How does a binder grip a surface that is both greasy and charged? This site, on a RinA-family phage transcriptional activator from Anaerovibrio, sets methionines, isoleucines and a tyrosine among arginines and glutamates. Nonpolar groups favor burial, while charges need water or a suitable partner.

Target: MRKPADKRIRTVEWVLYNEQVLRVAVEEERERETVDTGKDPTARTAVRHATPIKSLMVEGREILKPEKWLHMLELVHEHIPKGDMKNVLQARYKRREHYRVTCRKLCMSQSKYQNTIRRIREYAQMVAIQEGLIKIVE

Starting nanobody: EVQLVESGGGQVETGGSLRLSCQASGSISSFYFVAWFRQRPGKEREFVATIFLGFGITTYGSSVKGRFTISRDNAKSTVYLQMNSLKPEDTAVYYCYASLSGSGSWGQGTQVTVSS

A model of the two together, with the target as the first chain:
């Protein structure tokens, strides 16, 4: 009856916070692929490198389609325009800055900050839906 | 609670055009985004297009990019999907979805049928 949509939504939040950890995990998996293919004809390096990674375990969490999650982050950070929303995105998810510091720096009320966070989350969730990373709740 | 009503569906020949409308019962200025999804026979509901109302970015599924255009009319509280160069594989029930304050509403859908 109920799908575990909450896990997928939590993955969006985790990915927003953990871009670097995820990028390192993808790079390490690509390095393992090049080392592991020495004698196996079916694992030719060029073919394996071109094939999308299906999943990775990162800090105890299974991340499906991890390269698409990195692409989702790229879209979020590129497309949100300069202004309060971009500043809050960077402060919260890149710098992990306390909201009181961000509110003071931006001359922003706490309620405006929380609404901005909500908009960032909704945008990131919709980008994840577009990219096939999570499904829309019916 | 906001109600969404789709309209503009119908039957059209391959290569033809249709314009779908999604009309909201209240102002769309409070929405975070409006999206179109479609459900083809025997398939799951799939993404078609999104308009992000706060900053006006539009995005499209790969199968419709270049053929479909999503747009808005704030005065009429309406989001549109202009569908050009229609193909038989575009046959589906088209649904609009609007996101408000962390929740969303679906319309009831409108049937689009593209004949060979």
């Amino acid at each position: 009856m109920r799908k575990p949509a909450d896990k997928r939504i939590r993955t969006v939040e985790w990915v927003l916070y953990n871009e670097q950890v995820l990028r390192v995990a993808v790079e390490e998996e690509r390095e393992r692929e090049t080392v592991d293919t020495g004698k196996d004809p079916t694992a030719r390096t060029a073919v394996r490198h071109a094939t999308p990674i299906k999943s990775l375990m990162v800090e105890g969490r299974e991340i499906l389609k991890p390269e698409k999650w990195l692409h989702m982050l790229e879209l979020v950070h590129e497309h949100i325009p300069k202004g309060d929303m971009k500043n809050v995105l960077q402060a919260r998810y890149k710098r992990r800055e306390h909201y009181r510091v961000t509110c003071r720096k931006l001359c922003m009320s706490q309620s405006k900050y929380q609404n901005t966070i909500r908009r960032i989350r909704e945008y990131a969730q919709m980008v994840a839906i577009q990219e096939g990373l999570i499904k829309i709740v019916e | 609670e906001v109600q969404l009503v789709e309209s503009g569906g119908g039957q059209v020949e391959t290569g033809g055009s249709l314009r779908l409308s999604c009309q909201a019962s209240g102002s769309i200025s409070s929405f975070y985004f409006v999206a179109w999804f479609r459900q083809r026979p025997g398939k799951e509901r799939e993404f078609v297009a999104t308009i992000f109302l706060g900053f006006g970015i539009t995005t499209y599924g790969s199968s419709v990019k270049g053929r479909f255009t999503i747009s808005r009319d704030n005065a009429k509280s309406t989001v549109y999907l202009q569908m050009n160069s229609l193909k038989p594989e575009d046959t589906a029930v088209y649904y609009c979805y609007a996101s408000l304050s962390g929740s969303g509403s679906w319309g009831q859908g409108t049937q689009v049928t593209v004949s060979s």

Numbering is sequential along each chain. Every structure and outcome here is computed, and none is measured.

At the outset, binder F33, F37, F47 and F52 gather around target M126, while binder Y32 lies against target R118, R119 and E122. Each step is compared with the working design, the best so far. Swaps always name binder residues.

## Step 1: CDR3 glycine

Is G104Y predicted to help or hurt?

Result: It helps. The glycine has no steady contact, whereas tyrosine rests against target E122 and hydrogen-bonds to it, probably extending the interface. G104Y joins the working design.

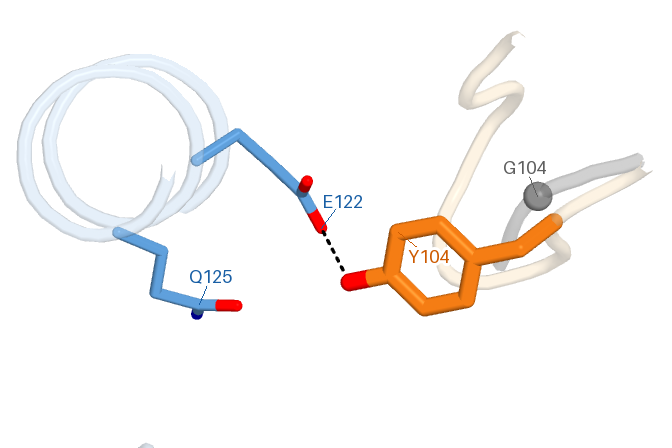
G104Y beside target E122 and Q125, with the old side chain gray, the new one orange and target residues blue. Only one of the repeated predictions is pictured each time, with dashes for its possible hydrogen bonds; the text goes by what most predictions agree on, which may be fewer bonds.

## Step 2: All three loops

Should we expect Y32H/T50N/S99L/G102V to keep, gain or lose binding?

Result: A large loss is predicted. Beforehand, binder Y32 and S99 hydrogen-bond to target N115 and E122 respectively, while T50 and G102 contribute little contact. Leucine cannot replace serine's bond, but the variant has no reliable placement, so we cannot single out a cause.

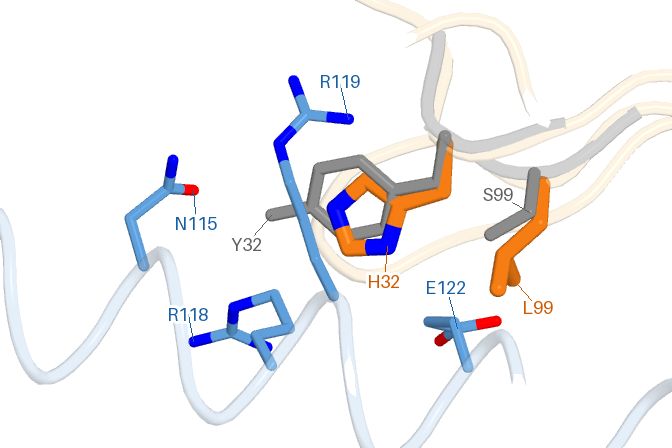
Y32H and S99L laid onto the earlier pose, near target N115, R118, R119 and E122.

## Step 3: CDR1 and CDR2

Can you tell whether Y32L/F52E/G54N/I57E improves or worsens predicted binding?

Result: It worsens it greatly, and the docking again becomes uncertain. Binder F52 normally covers target Y123 and M126, and I57 leans on target H79. Charges may suit these nonpolar contacts poorly, though neither glutamate is tried alone.

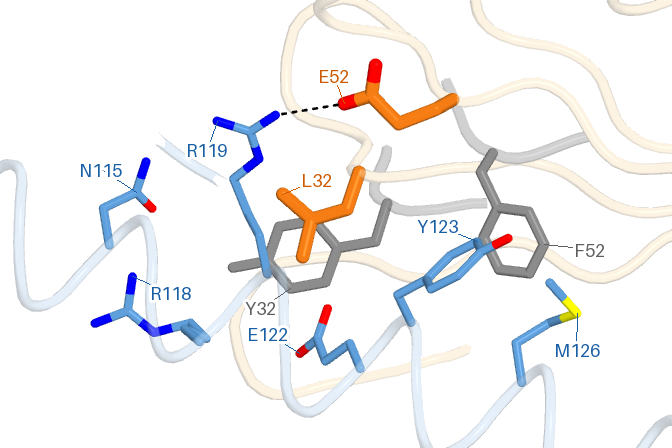
Y32L and F52E with target N115, R118, R119, E122, Y123 and M126.

## Step 4: Rings and small residues

Could we order Y32F/F55M/G56D/S101N without expecting to lose binding?

Result: Yes, predicted binding improves. Without its hydroxyl, binder residue 32 leaves target N115 and R118, keeps R119 and E122, and reaches M85 and Y123, a more hydrophobic setting. Binder M55 retains phenylalanine's contacts with target I80, P81, M85 and Y123. The new D56 makes no steady contact, and N101 only grazes the target. All four carry forward, with individual credit unresolved here.

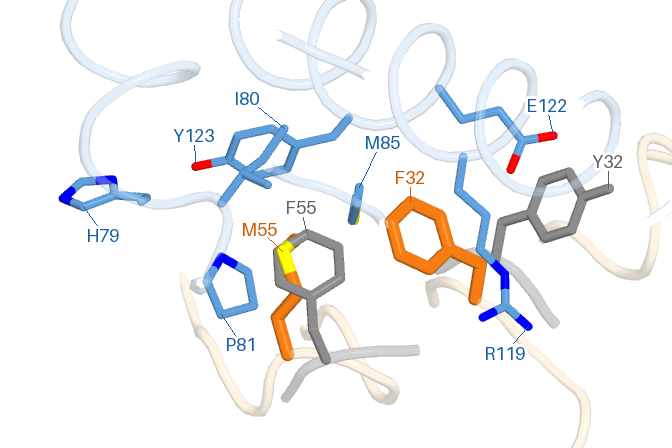
Y32F and F55M among target H79, I80, P81, M85, R119, E122 and Y123.

## Step 5: An amide at 32

Does F32N help or hurt in the model?

Result: Neither. Asparagine gives up target M85 and Y123 but stays against R119 and hydrogen-bonds to E122, which binder F33 now also touches. These gains plausibly offset the lost ring. The working design keeps F32.

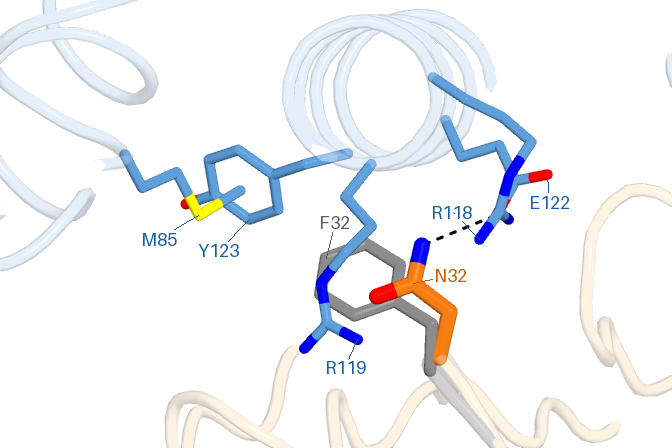
F32N near target M85, R118, R119, E122 and Y123.

## Step 6: Two larger side chains

Is A35F/S99Y likely to keep, gain or lose binding?

Result: It is predicted to lose a great deal. Binder A35 only brushes target M126, whereas F35 presses on M126, I129 and Q130. Binder Y99 lacks serine's bond to target E122. The nanobody shifts, and its F32 loses target M85, R119 and Y123, suggesting that the added bulk does not fit.

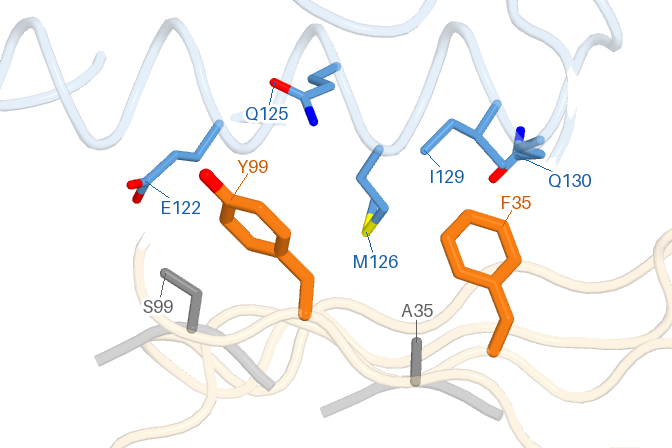
A35F and S99Y with target E122, Q125, M126, I129 and Q130.

## Step 7: Positions 32 and 50

Does F32Y/T50M improve or worsen modelled binding?

Result: It worsens it. Binder M50 makes fuller contact with target M126 than threonine does. Binder Y32, however, trades target M85 and Y123 for packing and a hydrogen bond with R118. Either swap could be responsible.

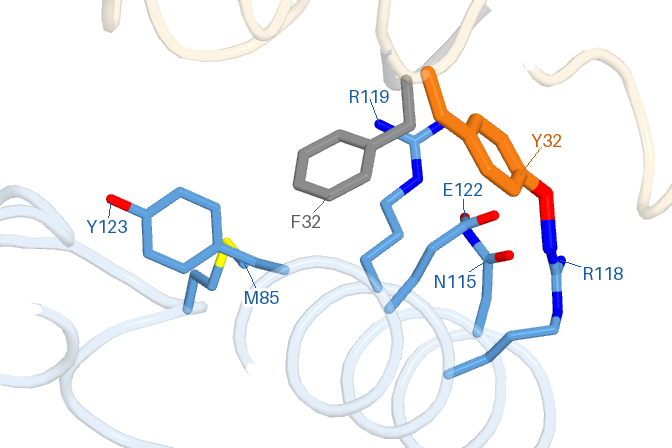
F32Y near target M85, N115, R118, R119, E122 and Y123.

## Step 8: The hydroxyl alone

Could we order F32Y by itself and expect binding to hold?

Result: No, predicted binding drops. Tyrosine keeps target R119 and E122 but again misses M85 and Y123. Its hydroxyl probably disfavors that nonpolar spot, and unlike asparagine it gains no bond to E122. This suggests that Y32F contributes to the gain in step 4.

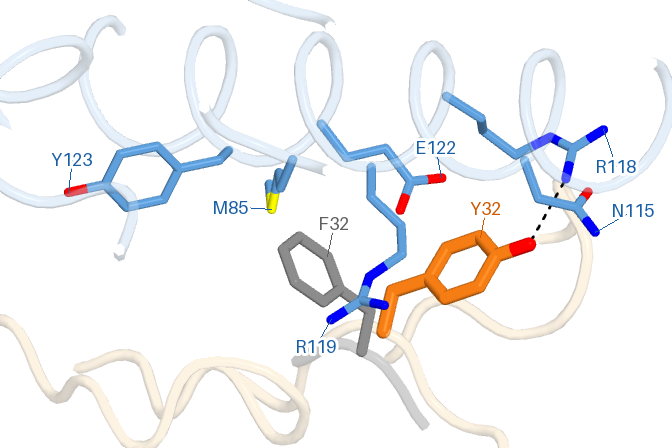
F32Y alone, with target M85, N115, R118, R119, E122 and Y123.

## Step 9: The CDR1 pair

Is F32Q/F33D expected to help or hurt?

Result: It hurts badly. Binder Q32 only skims target R119 and E122, and D33 scarcely reaches M126. The pose moves, taking binder F37 and F47 off M126 and breaking the bond from binder Y104 to E122. Losing both rings, with a charge now beside the methionine, probably unsettles the hydrophobic center.

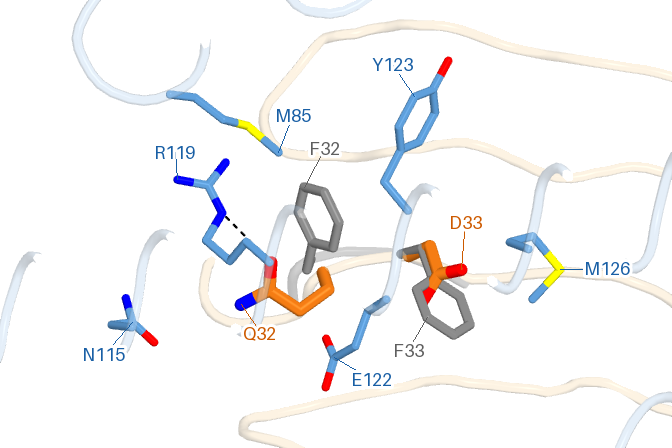
F32Q and F33D with target M85, N115, R119, E122, Y123 and M126.

## Step 10: Lysine in CDR3

Should N101K keep, gain or lose binding?

Result: It is predicted to keep it. Asparagine grazes target N115 and R118, and lysine grazes only R118. The position seems too peripheral for the like charge to matter. The working design retains N101.

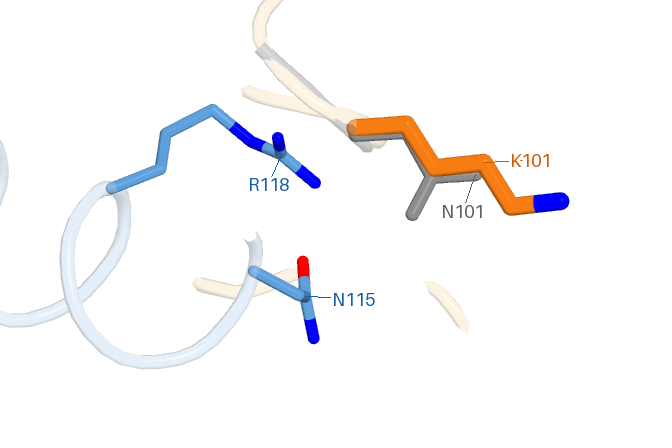
N101K beside target N115 and R118.

## Step 11: Positions 100 and 104

Can you tell whether L100H/Y104F improves or worsens predicted binding?

Result: It improves it. Binder residue 100 has no steady contact before or after. Binder F104 still rests on target E122, without tyrosine's hydrogen bond, so that bond appears dispensable. The contacts do not explain the gain. Both swaps enter the working design.

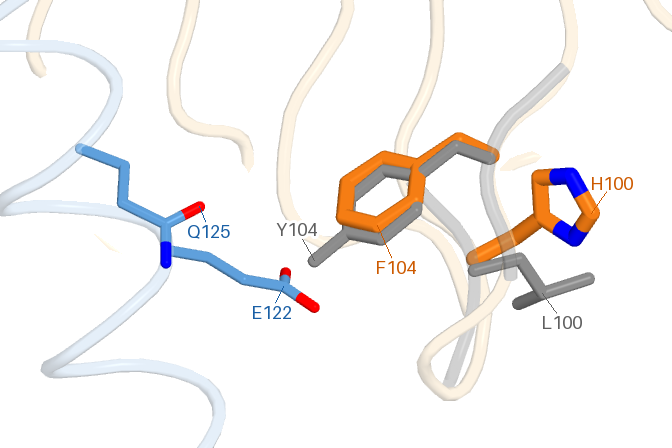
Y104F and L100H, with target E122 and Q125.

## Step 12: Charges and a hydroxyl

Could we order S30D/I57K/S103R/F104Y without expecting a loss?

Result: Yes, predicted binding holds steady. Binder residue 30 still brushes target R119, K57 meets target H79 as isoleucine does, and residue 103 stays clear. Binder Y104 regains its bond to target E122. The new charges probably remain solvated, and none of these swaps is kept.

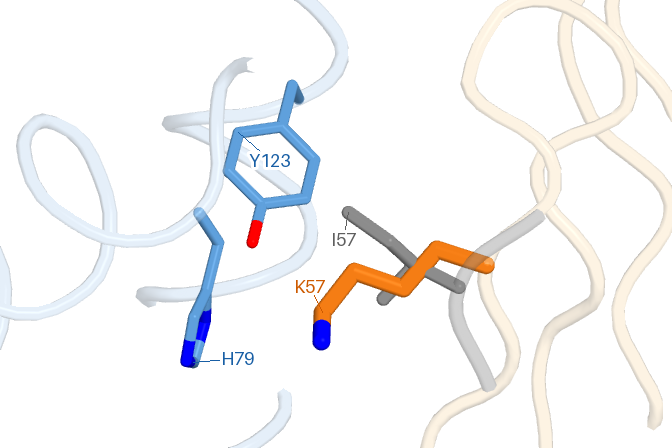
I57K beside target H79 and Y123.

## Step 13: Four aromatics

Does F32N/F33L/F52Y/Y97I help or hurt in the model?

Result: It hurts severely. Binder N32 hydrogen-bonds to target R119 and E122, and binder Y52 and T50 to target Q130. Binder L33 and I97 keep their respective partners, M126 and I136. Yet binder F47 leaves M126, F104 leaves E122, and residue 32 loses M85 and Y123. Extra hydrogen bonds apparently cannot repay the disturbed packing.

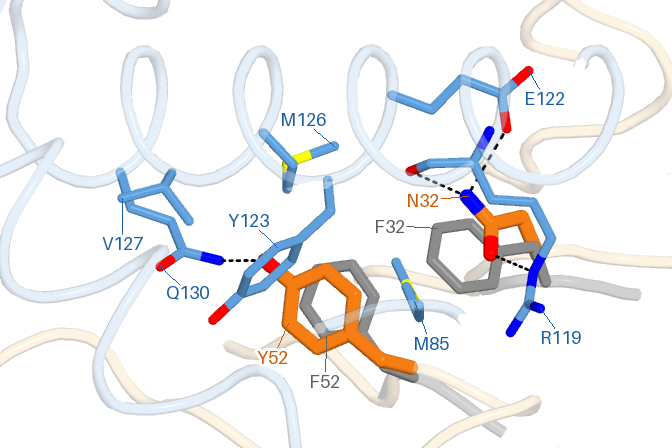
F32N and F52Y with target M85, R119, E122, Y123, M126, V127 and Q130.

## Step 14: Leucine at 33

Is F33L alone likely to keep, gain or lose binding?

Result: A loss is predicted. Leucine still touches target M126, and binder Y97 joins it, but binder M55 loses target I80 and F104 loses E122. The broader ring may help seat the neighboring loops.

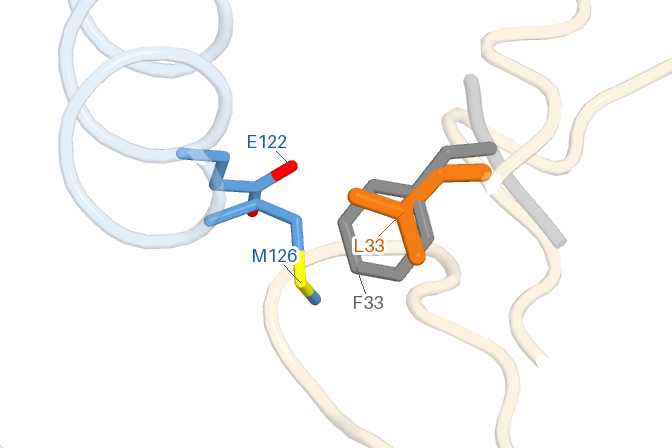
F33L near target E122 and M126.

## Step 15: Positions 99 and 101

Does S99D/N101L improve or worsen expected binding?

Result: It worsens it sharply. Binder D99 forms a salt bridge with target R118 but puts negative charge beside E122, serine's former partner. Binder L101, like asparagine, only grazes R118. Farther off, binder F32 loses target M85 and F47 loses M126. Repulsion is a plausible cause, though the swaps are not separated.

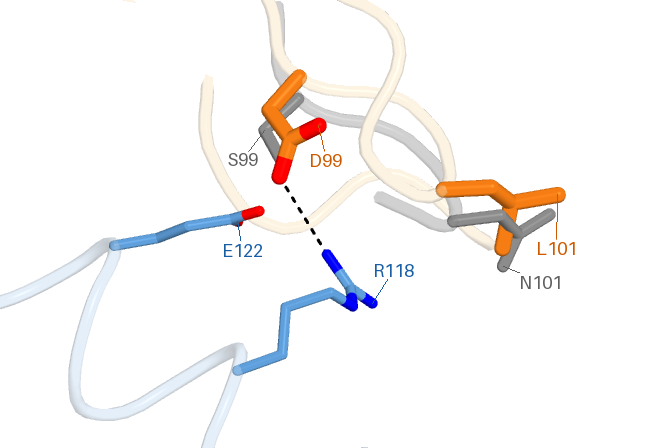
S99D and N101L near target R118 and E122.

## Step 16: Branching at 55

Could we order M55I and expect binding to hold?

Result: Yes, predicted binding is about the same. Isoleucine loses target I80 but keeps P81, M85 and Y123, which seems to be enough hydrophobic cover. M55 stays.

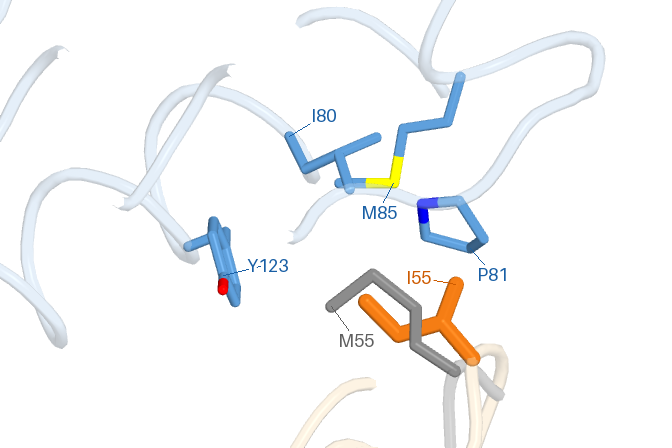
M55I among target I80, P81, M85 and Y123.

## What the target wants

The best design comes from step 11 and carries Y32F/F55M/G56D/L100H/S101N/G104F. Its interface is confidently modelled, and its predicted binding is far better than the starting nanobody's.

Final sequence: EVQLVESGGGQVETGGSLRLSCQASGSISSFFFVAWFRQRPGKEREFVATIFLGMDITTYGSSVKGRFTISRDNAKSTVYLQMNSLKPEDTAVYYCYASHNGSFSWGQGTQVTVSS

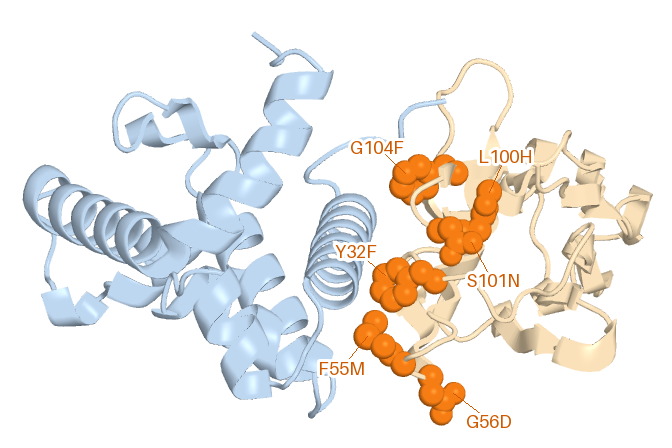
The final complex, with the target pale blue, the binder pale orange and changed side chains as orange spheres.

The predictions favor an aromatic cluster around target M126, made of binder F33, F37, F47 and F52. At 33, even leucine falls short. At 32 they favor phenylalanine reaching target M85 and Y123, with asparagine about equal and tyrosine worse. Position 55 suits a hydrophobic side chain against target P81, M85 and Y123.

Beside target E122, the favored arrangement is a small, neutral hydrogen-bond donor at 99 and a ring at 104, whose hydroxyl is optional. Binder positions 30, 57, 101 and 103 can tolerate the charges tried in steps 10 and 12. Binder T59 bonds to target Q130, while E44, R45, Y97 and W106 hold the target's tail at K135, I136 and E138, although none is tested alone.

With less certainty, because those swaps come in groups, the predictions argue against acids at 33, 52 or 99, added bulk at 35 and 99, and trading central packing for extra hydrogen bonds.